Designing a nanobody against a DUF7674 domain-containing protein

The site on this DUF7674 domain-containing protein poses a mixed chemical problem. Its helices place acidic side chains beside aromatic and other nonpolar ones, and the chain ends in a loop with backbone groups available for hydrogen bonding. A binder has to cover the greasy surface while finding partners for the polar groups it buries.

Target sequence: MLPDAKIPLLIAQQIPALSPGMEQTGPVTQTIRTFTAYTKQLINKGQLQEVKKCFSMAGVLYRNGSTLLKNAIEDVFLYSISPFLEAQQYIKESLPQSLKHLRNQHLKNTLC

Starting nanobody: QVQLQESGGGLVEAGGSLRLSCLGSGLTFSRIAFGWFRQAPGKEREFVASIDHDGSFTNYADSVKGRFTISRDNAKNTVYLQMSSLKPEDTAVYYCAGWRPRRRPVWGQGTQVTVSS

The two are predicted to dock like this:
Amino acid sequence: MLPDAKIPLLIAQQIPALSPGMEQTGPVTQTIRTFTAYTKQLINKGQLQEVKKCFSMAGVLYRNGSTLLKNAIEDVFLYSISPFLEAQQYIKESLPQSLKHLRNQHLKNTLC
Amino acid sequence: QVQLQESGGGLVEAGGSLRLSCLGSGLTFSRIAFGWFRQAPGKEREFVASIDHDGSFTNYADSVKGRFTISRDNAKNTVYLQMSSLKPEDTAVYYCAGWRPRRRPVWGQGTQVTVSS
């Protein structure tokens, strides 16, 4: 399990463009908000290889993170990128299997 | 039950403006993120704009940035798309959609926007 305190460093190592945003101290949920905002910018710019790196990182964090981090990936990251997934098949296809599974569970949820 | 209904589409000359509205019912509006999408004939549906649940973050497709503004009025259960400097390329059916955490999205039926040259 990845400790929450190590998450900013892990993200910065894999996605160096995020290093300035990862130097802030704070709860891991805020780290995920920053990561999510960057990912959305990449989607808007059509930078597909960088989007795939962000999606891969999100998958790693979800599979290996604390309960708090897993919830942040589900409730902040996946939630926030969902509008783009509805419009762009290649973005949807780039999701790691663990996040595709979560999305499929959400899509089956008929409670309004 | 959550339902979305778009309005405000129509025919407009190039360079003109339109304001689309998306009225929601059966939901706690302040907890819903919204987006506008459009689909022209023979094309895939494309993202236009999104706004988070409290309005603090907005995103725009590059093709509309600076011309379109998404906003929300939670007291009126309504999301807006203000469109300015319209071009014929903006002609499409425009859809409103809403997201809640861990739930399937809700889609409106769409409203036609036609921009004549």

All structures and binding changes here come from a computer model judging predicted interfaces, and none is measured. Residues are numbered sequentially along each chain, not by an antibody scheme. Substitutions are always in the binder, and each mutant is compared with the parent, the best design up to that point.

Does Arg31→Leu, in CDR1, favour or disfavour binding? It is predicted to do neither. The arginine only grazes target Tyr79. The leucine hydrogen-bonds to that tyrosine through its backbone, while binder Arg100 stops packing against target Cys112. The charge at position 31 seems to matter little, and the parent is kept.

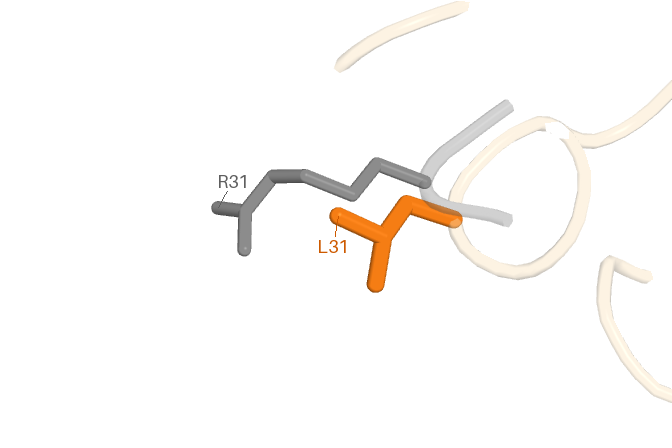
Arg31→Leu, with no target residue near enough to draw; in the close-ups the old side chain is gray, the new one orange and target residues blue. Dashes in these pictures mark polar contacts in a single prediction; only those that persist from model to model count as bonds in the text.

Do Arg102→Gly and Arg103→Ala, in CDR3, reduce binding? Yes, the predicted loss is large, and the model cannot place the mutant reliably. In the parent, Arg102 forms salt bridges with target Glu74 and Asp75, hydrogen-bonds to Asn71 and lies against Glu74 and His106. Binder Arg103 rests on target Asn109 and Leu111. Such small replacements cannot span those distances, though the pair leaves open which loss matters more.

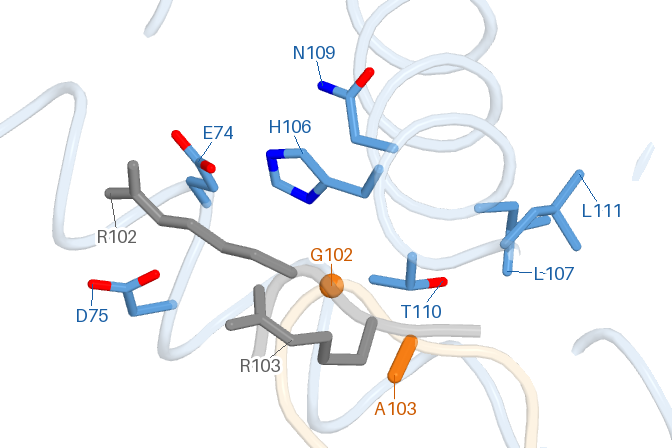
Arg102→Gly and Arg103→Ala near target Glu74, Asp75, His106, Asn109 and Leu111.

Does the Ile32→Phe mutant lose or gain affinity? It gains predicted affinity and becomes the parent. In CDR1, the isoleucine only brushes target Tyr79, whereas the phenylalanine packs against target Leu111. The larger ring plausibly reaches nonpolar surface on the target's tail, and the gain comes even though binder Trp99, Arg100 and Arg103 each give up some contact.

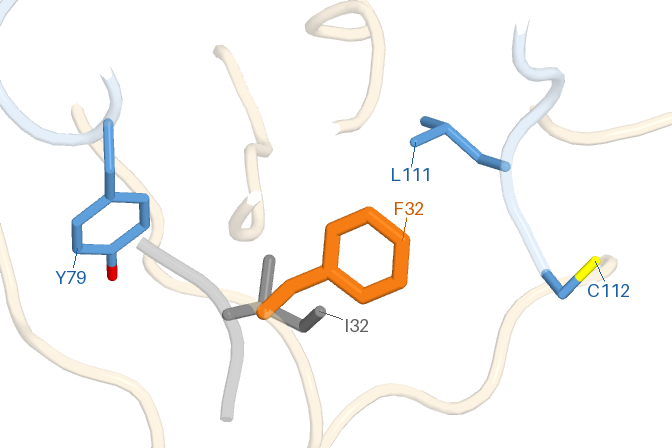
Ile32→Phe with target Tyr79, Leu111 and Cys112.

Would you expect Pro105→His, in CDR3, to help the binder engage the target? No, it is predicted to hinder engagement. Proline sits against target Ser82 and Glu86. Histidine keeps that packing, reaches Leu107 and adds a hydrogen bond to Glu86, so the contacts do not explain the loss. Proline's ring restricts the backbone and may be shaping the loop.

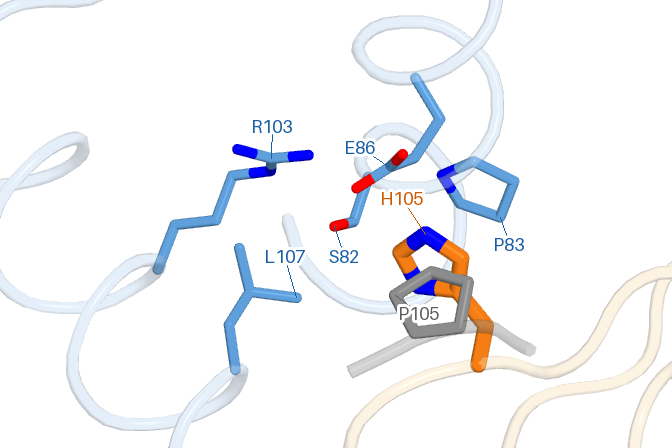
Pro105→His with target Ser82, Pro83, Glu86 and Leu107.

Would Arg100→Trp with Arg102→Tyr compromise the binder's hold? Yes, severely in the prediction, which yields no trustworthy bound arrangement. In the parent, Arg100 hydrogen-bonds to the backbone of target Cys112, and Arg102 pairs with target Glu74 and Asp75. Aromatic rings offer bulk but no positive charge for those acids. Neither substitution can be blamed separately.

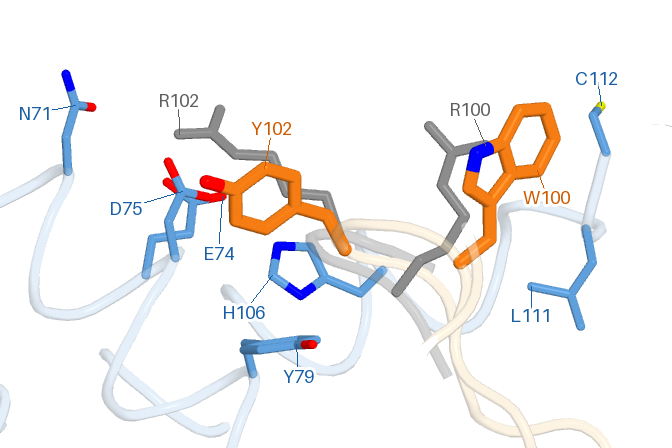
Arg100→Trp and Arg102→Tyr, laid onto the parent's pose, with target Glu74, Asp75, Tyr79 and Cys112.

Is Arg102→Asn favourable or unfavourable for binding? The model finds it strongly unfavourable and settles on no dependable pose. This mutant isolates position 102. Asparagine can hydrogen-bond, but it is short and neutral, so polarity alone apparently cannot replace a long cation reaching target Glu74 and Asp75.

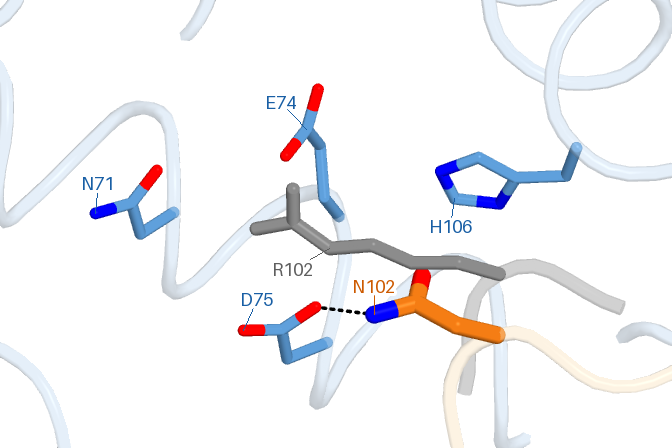
Arg102→Asn with target Asn71, Glu74, Asp75 and His106.

Is binding reduced by Arg102→Met with Arg103→Trp? Yes, predicted binding falls sharply, and the mutant's position is again uncertain. Methionine mimics arginine's flexible stem but cannot form its salt bridges, while tryptophan puts a rigid ring where Arg103 lay along target Asn109 and Leu111. The missing charge at 102 could be explanation enough.

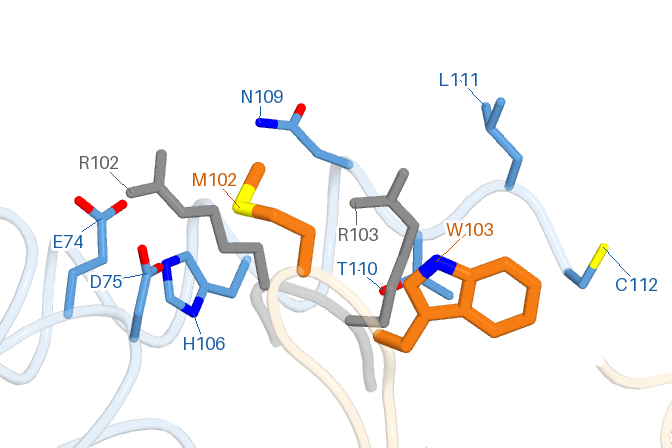
Arg102→Met and Arg103→Trp with target Glu74, Asp75, Asn109 and Leu111.

Is affinity lost or gained with Phe57→Asp and Val106→Ile? The computed gain is large, and both pass into the new parent. Position 57, in CDR2, has no lasting target contact as either residue, and position 106, in CDR3, packs against target Leu111 as both. Binder Phe32 now packs on target Cys112, and binder Arg103 gains a hydrogen bond to the backbone of target Thr110. The tail may be better seated, but these modest shifts hardly explain so large a gain, and neither substitution can claim it alone.

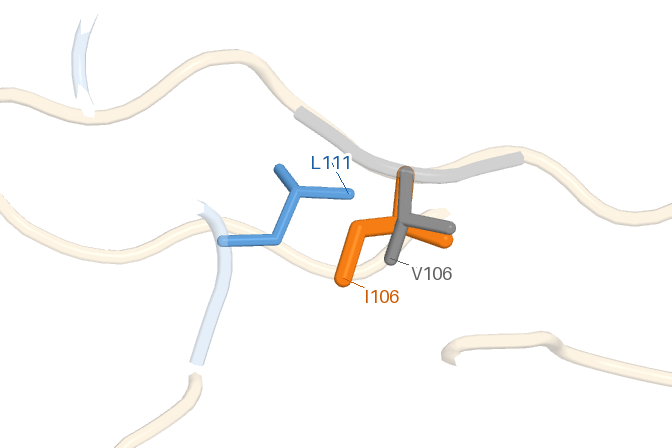
Val106→Ile with target Leu111.

Should Arg100→Val with Arg102→His help engagement? No, the model expects it to suffer. Valine gives up the arginine's contacts with target Cys112 and only skims Tyr79 and Leu111. Histidine still packs against target Glu74 and His106 and hydrogen-bonds to Asp75, but the salt bridges are gone. That partial imitation of arginine may be why the loss is milder than in the earlier mutants at 102, although the valine clouds the comparison.

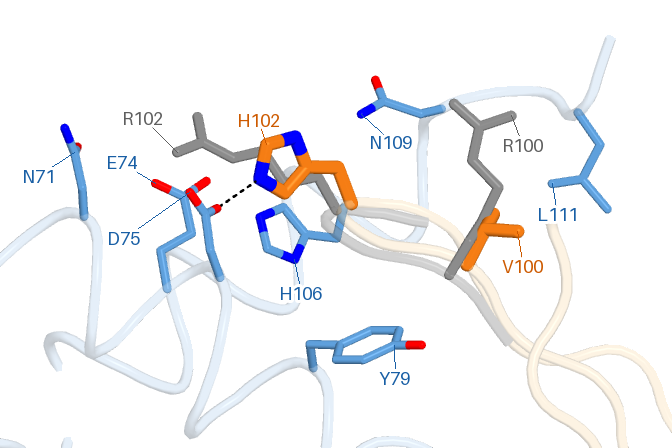
Arg100→Val and Arg102→His with target Glu74, Asp75, Tyr79 and His106.

Would Phe32→Tyr loosen the binder's hold? Probably not, as the predicted hold stays about the same. The tyrosine touches target Cys112 more lightly than phenylalanine does, and binder Arg103 loses its bond to the backbone of target Thr110. The added hydroxyl finds no target partner, and phenylalanine stays.

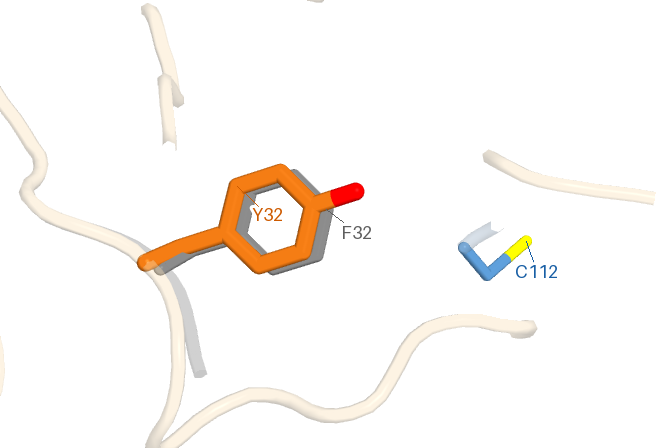
Phe32→Tyr with target Cys112.

Do Phe32→Gln and Ile106→Leu favour or disfavour binding? They do neither in the model, so the parent stands. The packing of these positions against target Cys112 and Leu111, respectively, disappears, along with the bond from binder Arg103 to target Thr110. That these losses cost so little suggests this edge of the interface is forgiving, and cautions against crediting the earlier gains to those contacts alone.

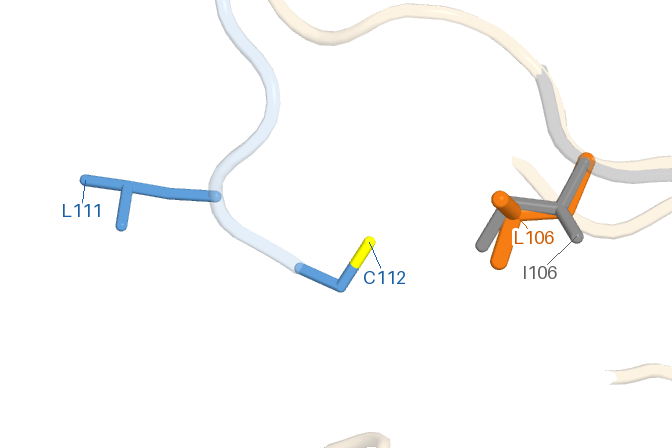
Ile106→Leu with target Leu111 and Cys112.

Does Pro105→Ile reduce binding? Yes, the model predicts a steep drop. Isoleucine keeps the packing on target Ser82 and Glu86 and adds Pro83, while framework Arg45 of the binder loses a hydrogen bond to the Glu86 backbone. A polar and a nonpolar replacement have now both touched more of the target and fared worse, which points to proline's compact shape or backbone restraint.

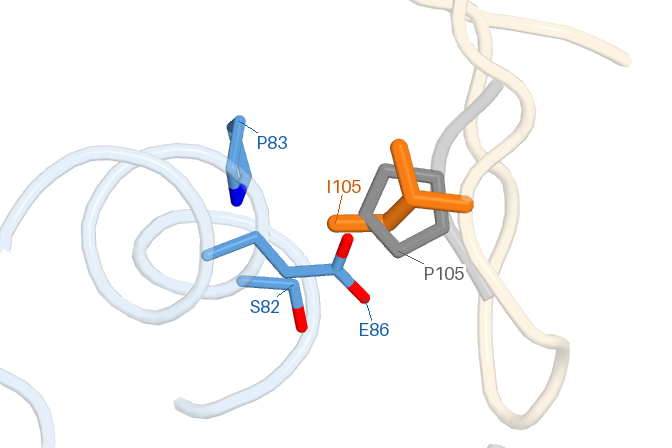
Pro105→Ile with target Ser82, Pro83 and Glu86.

Does the Arg100→Ala mutant gain or lose affinity? It is predicted to gain, and it becomes the parent. Arginine packed against target Cys112 and bonded to its backbone, whereas alanine merely grazes Tyr79. Binder Val2 shifts from target Leu111 to Cys112, which binder Phe32 stops packing against, and binder Arg103 adds packing on target Thr110 and a bond to the Leu111 backbone. Removing a long side chain may let the tail settle differently. It also suggests that position 102 drove the losses when both arginines were replaced.

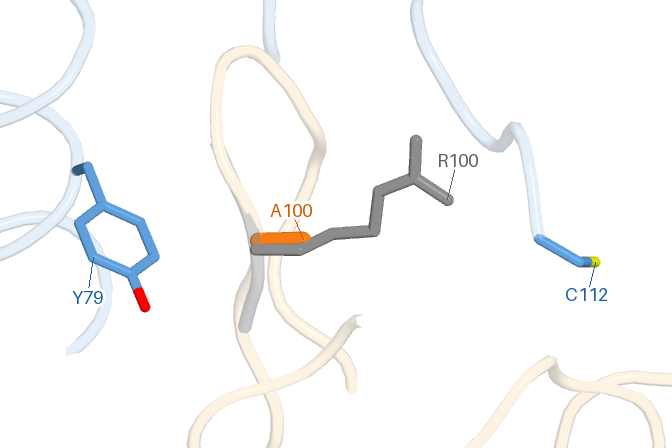
Arg100→Ala with target Tyr79 and Cys112.

Would you expect Arg102→Thr to aid engagement? No, it is predicted to hinder it greatly, and no convincing pose emerges. Short, neutral threonine is poorly equipped to replace arginine's bond to target Asn71 or its salt bridges with Glu74 and Asp75. The improvements elsewhere have evidently not eased this dependence.

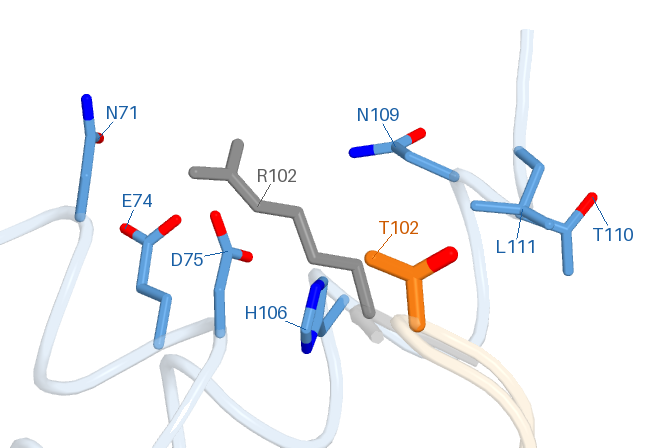
Arg102→Thr with target Asn71, Glu74, Asp75 and His106.

Is Ala33→Ser, in CDR1, likely to compromise the hold? It is unlikely to, since the computed hold hardly changes. Serine turns a slight touch on target Tyr79 into a hydrogen bond, and binder Arg45 regains its bond to the backbone of target Glu86. A new hydrogen bond may only repay the cost of taking its partners out of water. Alanine is retained.

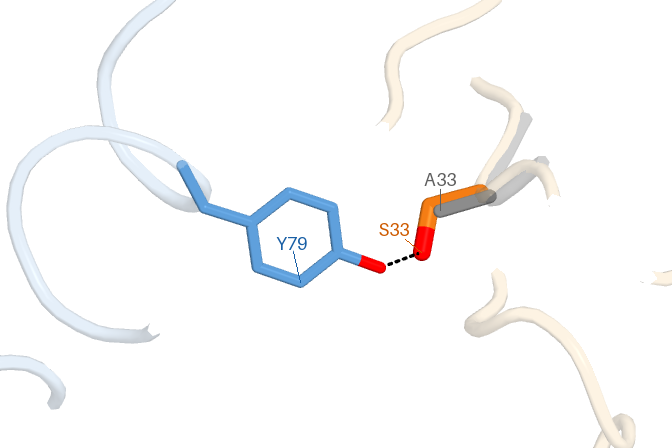
Ala33→Ser with target Tyr79.

Does Phe32→Tyr favour or disfavour binding now that the parent carries Ala100? This time it is predicted to disfavour it. Phenylalanine lightly touches target Leu111 and Cys112, and tyrosine only Leu111. Binder Arg103 loses both its hydrogen bond and its packing with target Thr110, while binder Trp107 gains contact with target Ala87. The hydroxyl may disturb the rearranged tail, so a substitution tolerated in one parent can cost in another.

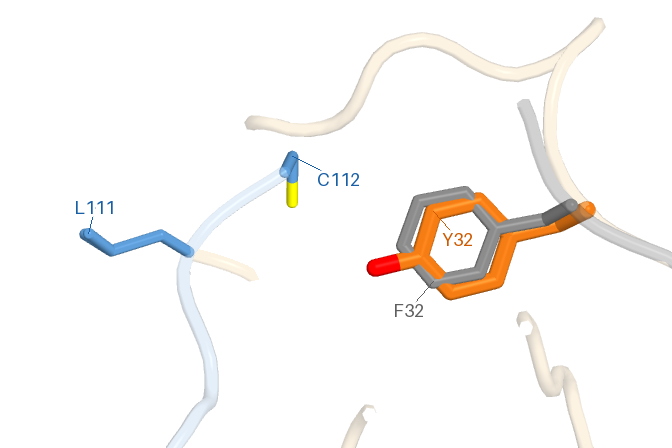
Phe32→Tyr with target Leu111 and Cys112.

Do Thr28→Tyr and Arg102→Phe weaken binding? Yes, by a wide predicted margin. In CDR1, Thr28 hydrogen-bonds to the backbone of target Cys112 through both its side chain and its backbone, and tyrosine makes no stable contact. Phenylalanine at 102 still packs against target Glu74 and His106 but loses all of arginine's polar interactions. Filling the space appears insufficient, though the effect of Tyr28 cannot be separated.

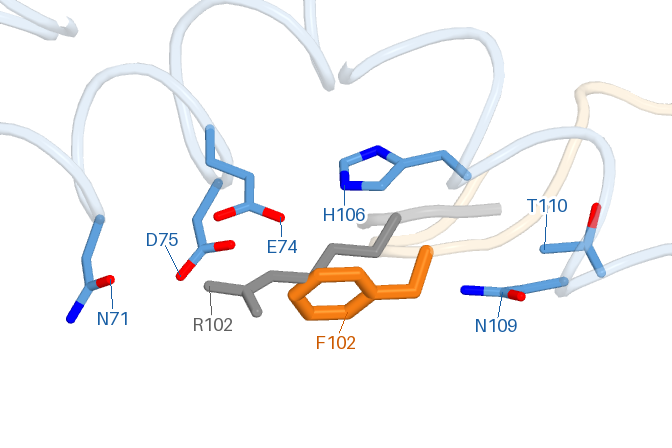
Arg102→Phe with target Asn71, Glu74, Asp75 and His106.

Does the mutant with Arg103→Tyr and Arg104→Thr lose or gain affinity? It loses a great deal of modelled affinity. Tyrosine packs along target Asn109, Thr110 and Leu111 but lacks Arg103's bonds to the backbone of the latter two. Threonine still meets target Leu107, but Arg104's bonds to the backbone of target His106, Leu107 and Asn109 vanish. With packing largely preserved, the lost hydrogen bonds are the likely cause, in unknown shares.

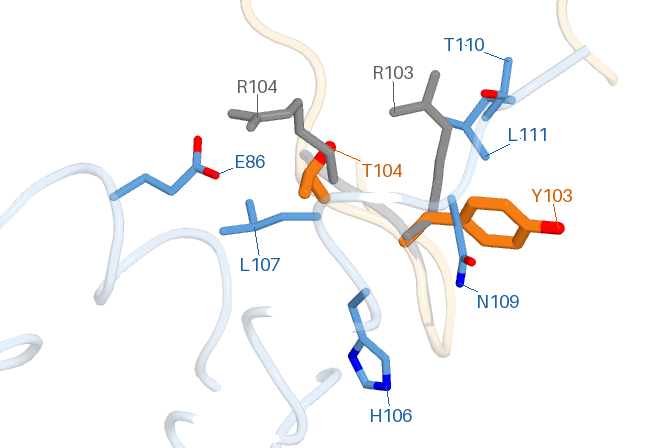
Arg103→Tyr and Arg104→Thr with target His106, Leu107, Asn109, Thr110 and Leu111.

Should Arg104→Glu help the binder engage the target? No, it is expected to hinder engagement badly. Like threonine, glutamate keeps the packing on target Leu107 and loses the hydrogen bonds, even those made by the binder's backbone, which suggests that arginine helps position the loop. Binder Arg103 also loses its bond to target Leu111, and new contacts with target Tyr79 and Ala87 do not compensate. Repulsion from nearby target Glu86 may add to the cost.

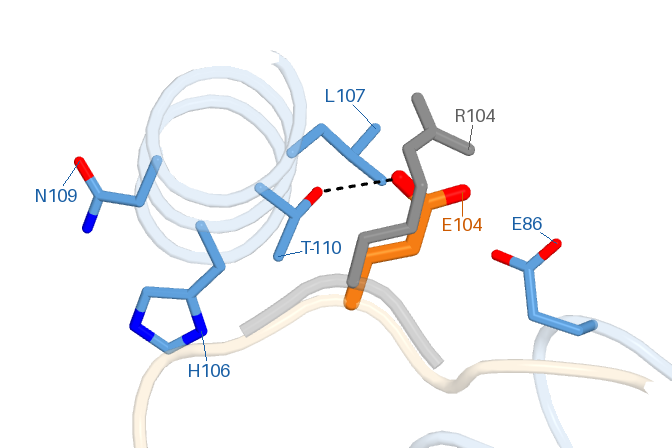
Arg104→Glu with target Glu86, His106, Leu107 and Asn109.

The best design overall carries Ile32→Phe, Phe57→Asp, Arg100→Ala and Val106→Ile. It is predicted to bind far better than the starting nanobody, with a confidently modelled interface.

Final sequence: QVQLQESGGGLVEAGGSLRLSCLGSGLTFSRFAFGWFRQAPGKEREFVASIDHDGSDTNYADSVKGRFTISRDNAKNTVYLQMSSLKPEDTAVYYCAGWAPRRRPIWGQGTQVTVSS

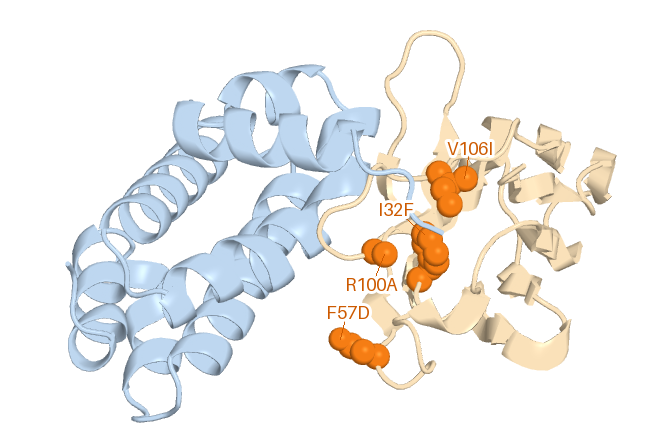
The whole final complex, with the target pale blue, the binder pale orange and side chains that differ from the start as orange spheres.

Against this target, the predictions favour arginine at binder position 102 above all, a long cation for target Glu74 and Asp75 that also bonds to Asn71. They favour arginine at 104, and less certainly at 103, for hydrogen bonds to the target backbone from His106 to Leu111, along with proline at 105 and a small alanine at 100. Binder Phe37, Phe47, Trp99, Pro101 and Trp107 cover the helical surface around target Tyr79, Pro83, Phe84 and Ala87, though none was varied.

At the edges, the predictions favour phenylalanine at binder position 32 and the Asp57 and Ile106 pair, while positions 31 and 33 tolerate the changes tried. Thr28 bonds to the target's terminal Cys112 but was never changed alone. What the predictions argue against is a neutral residue at 102, an acid at 104, or giving up Pro105 for the sake of extra contact.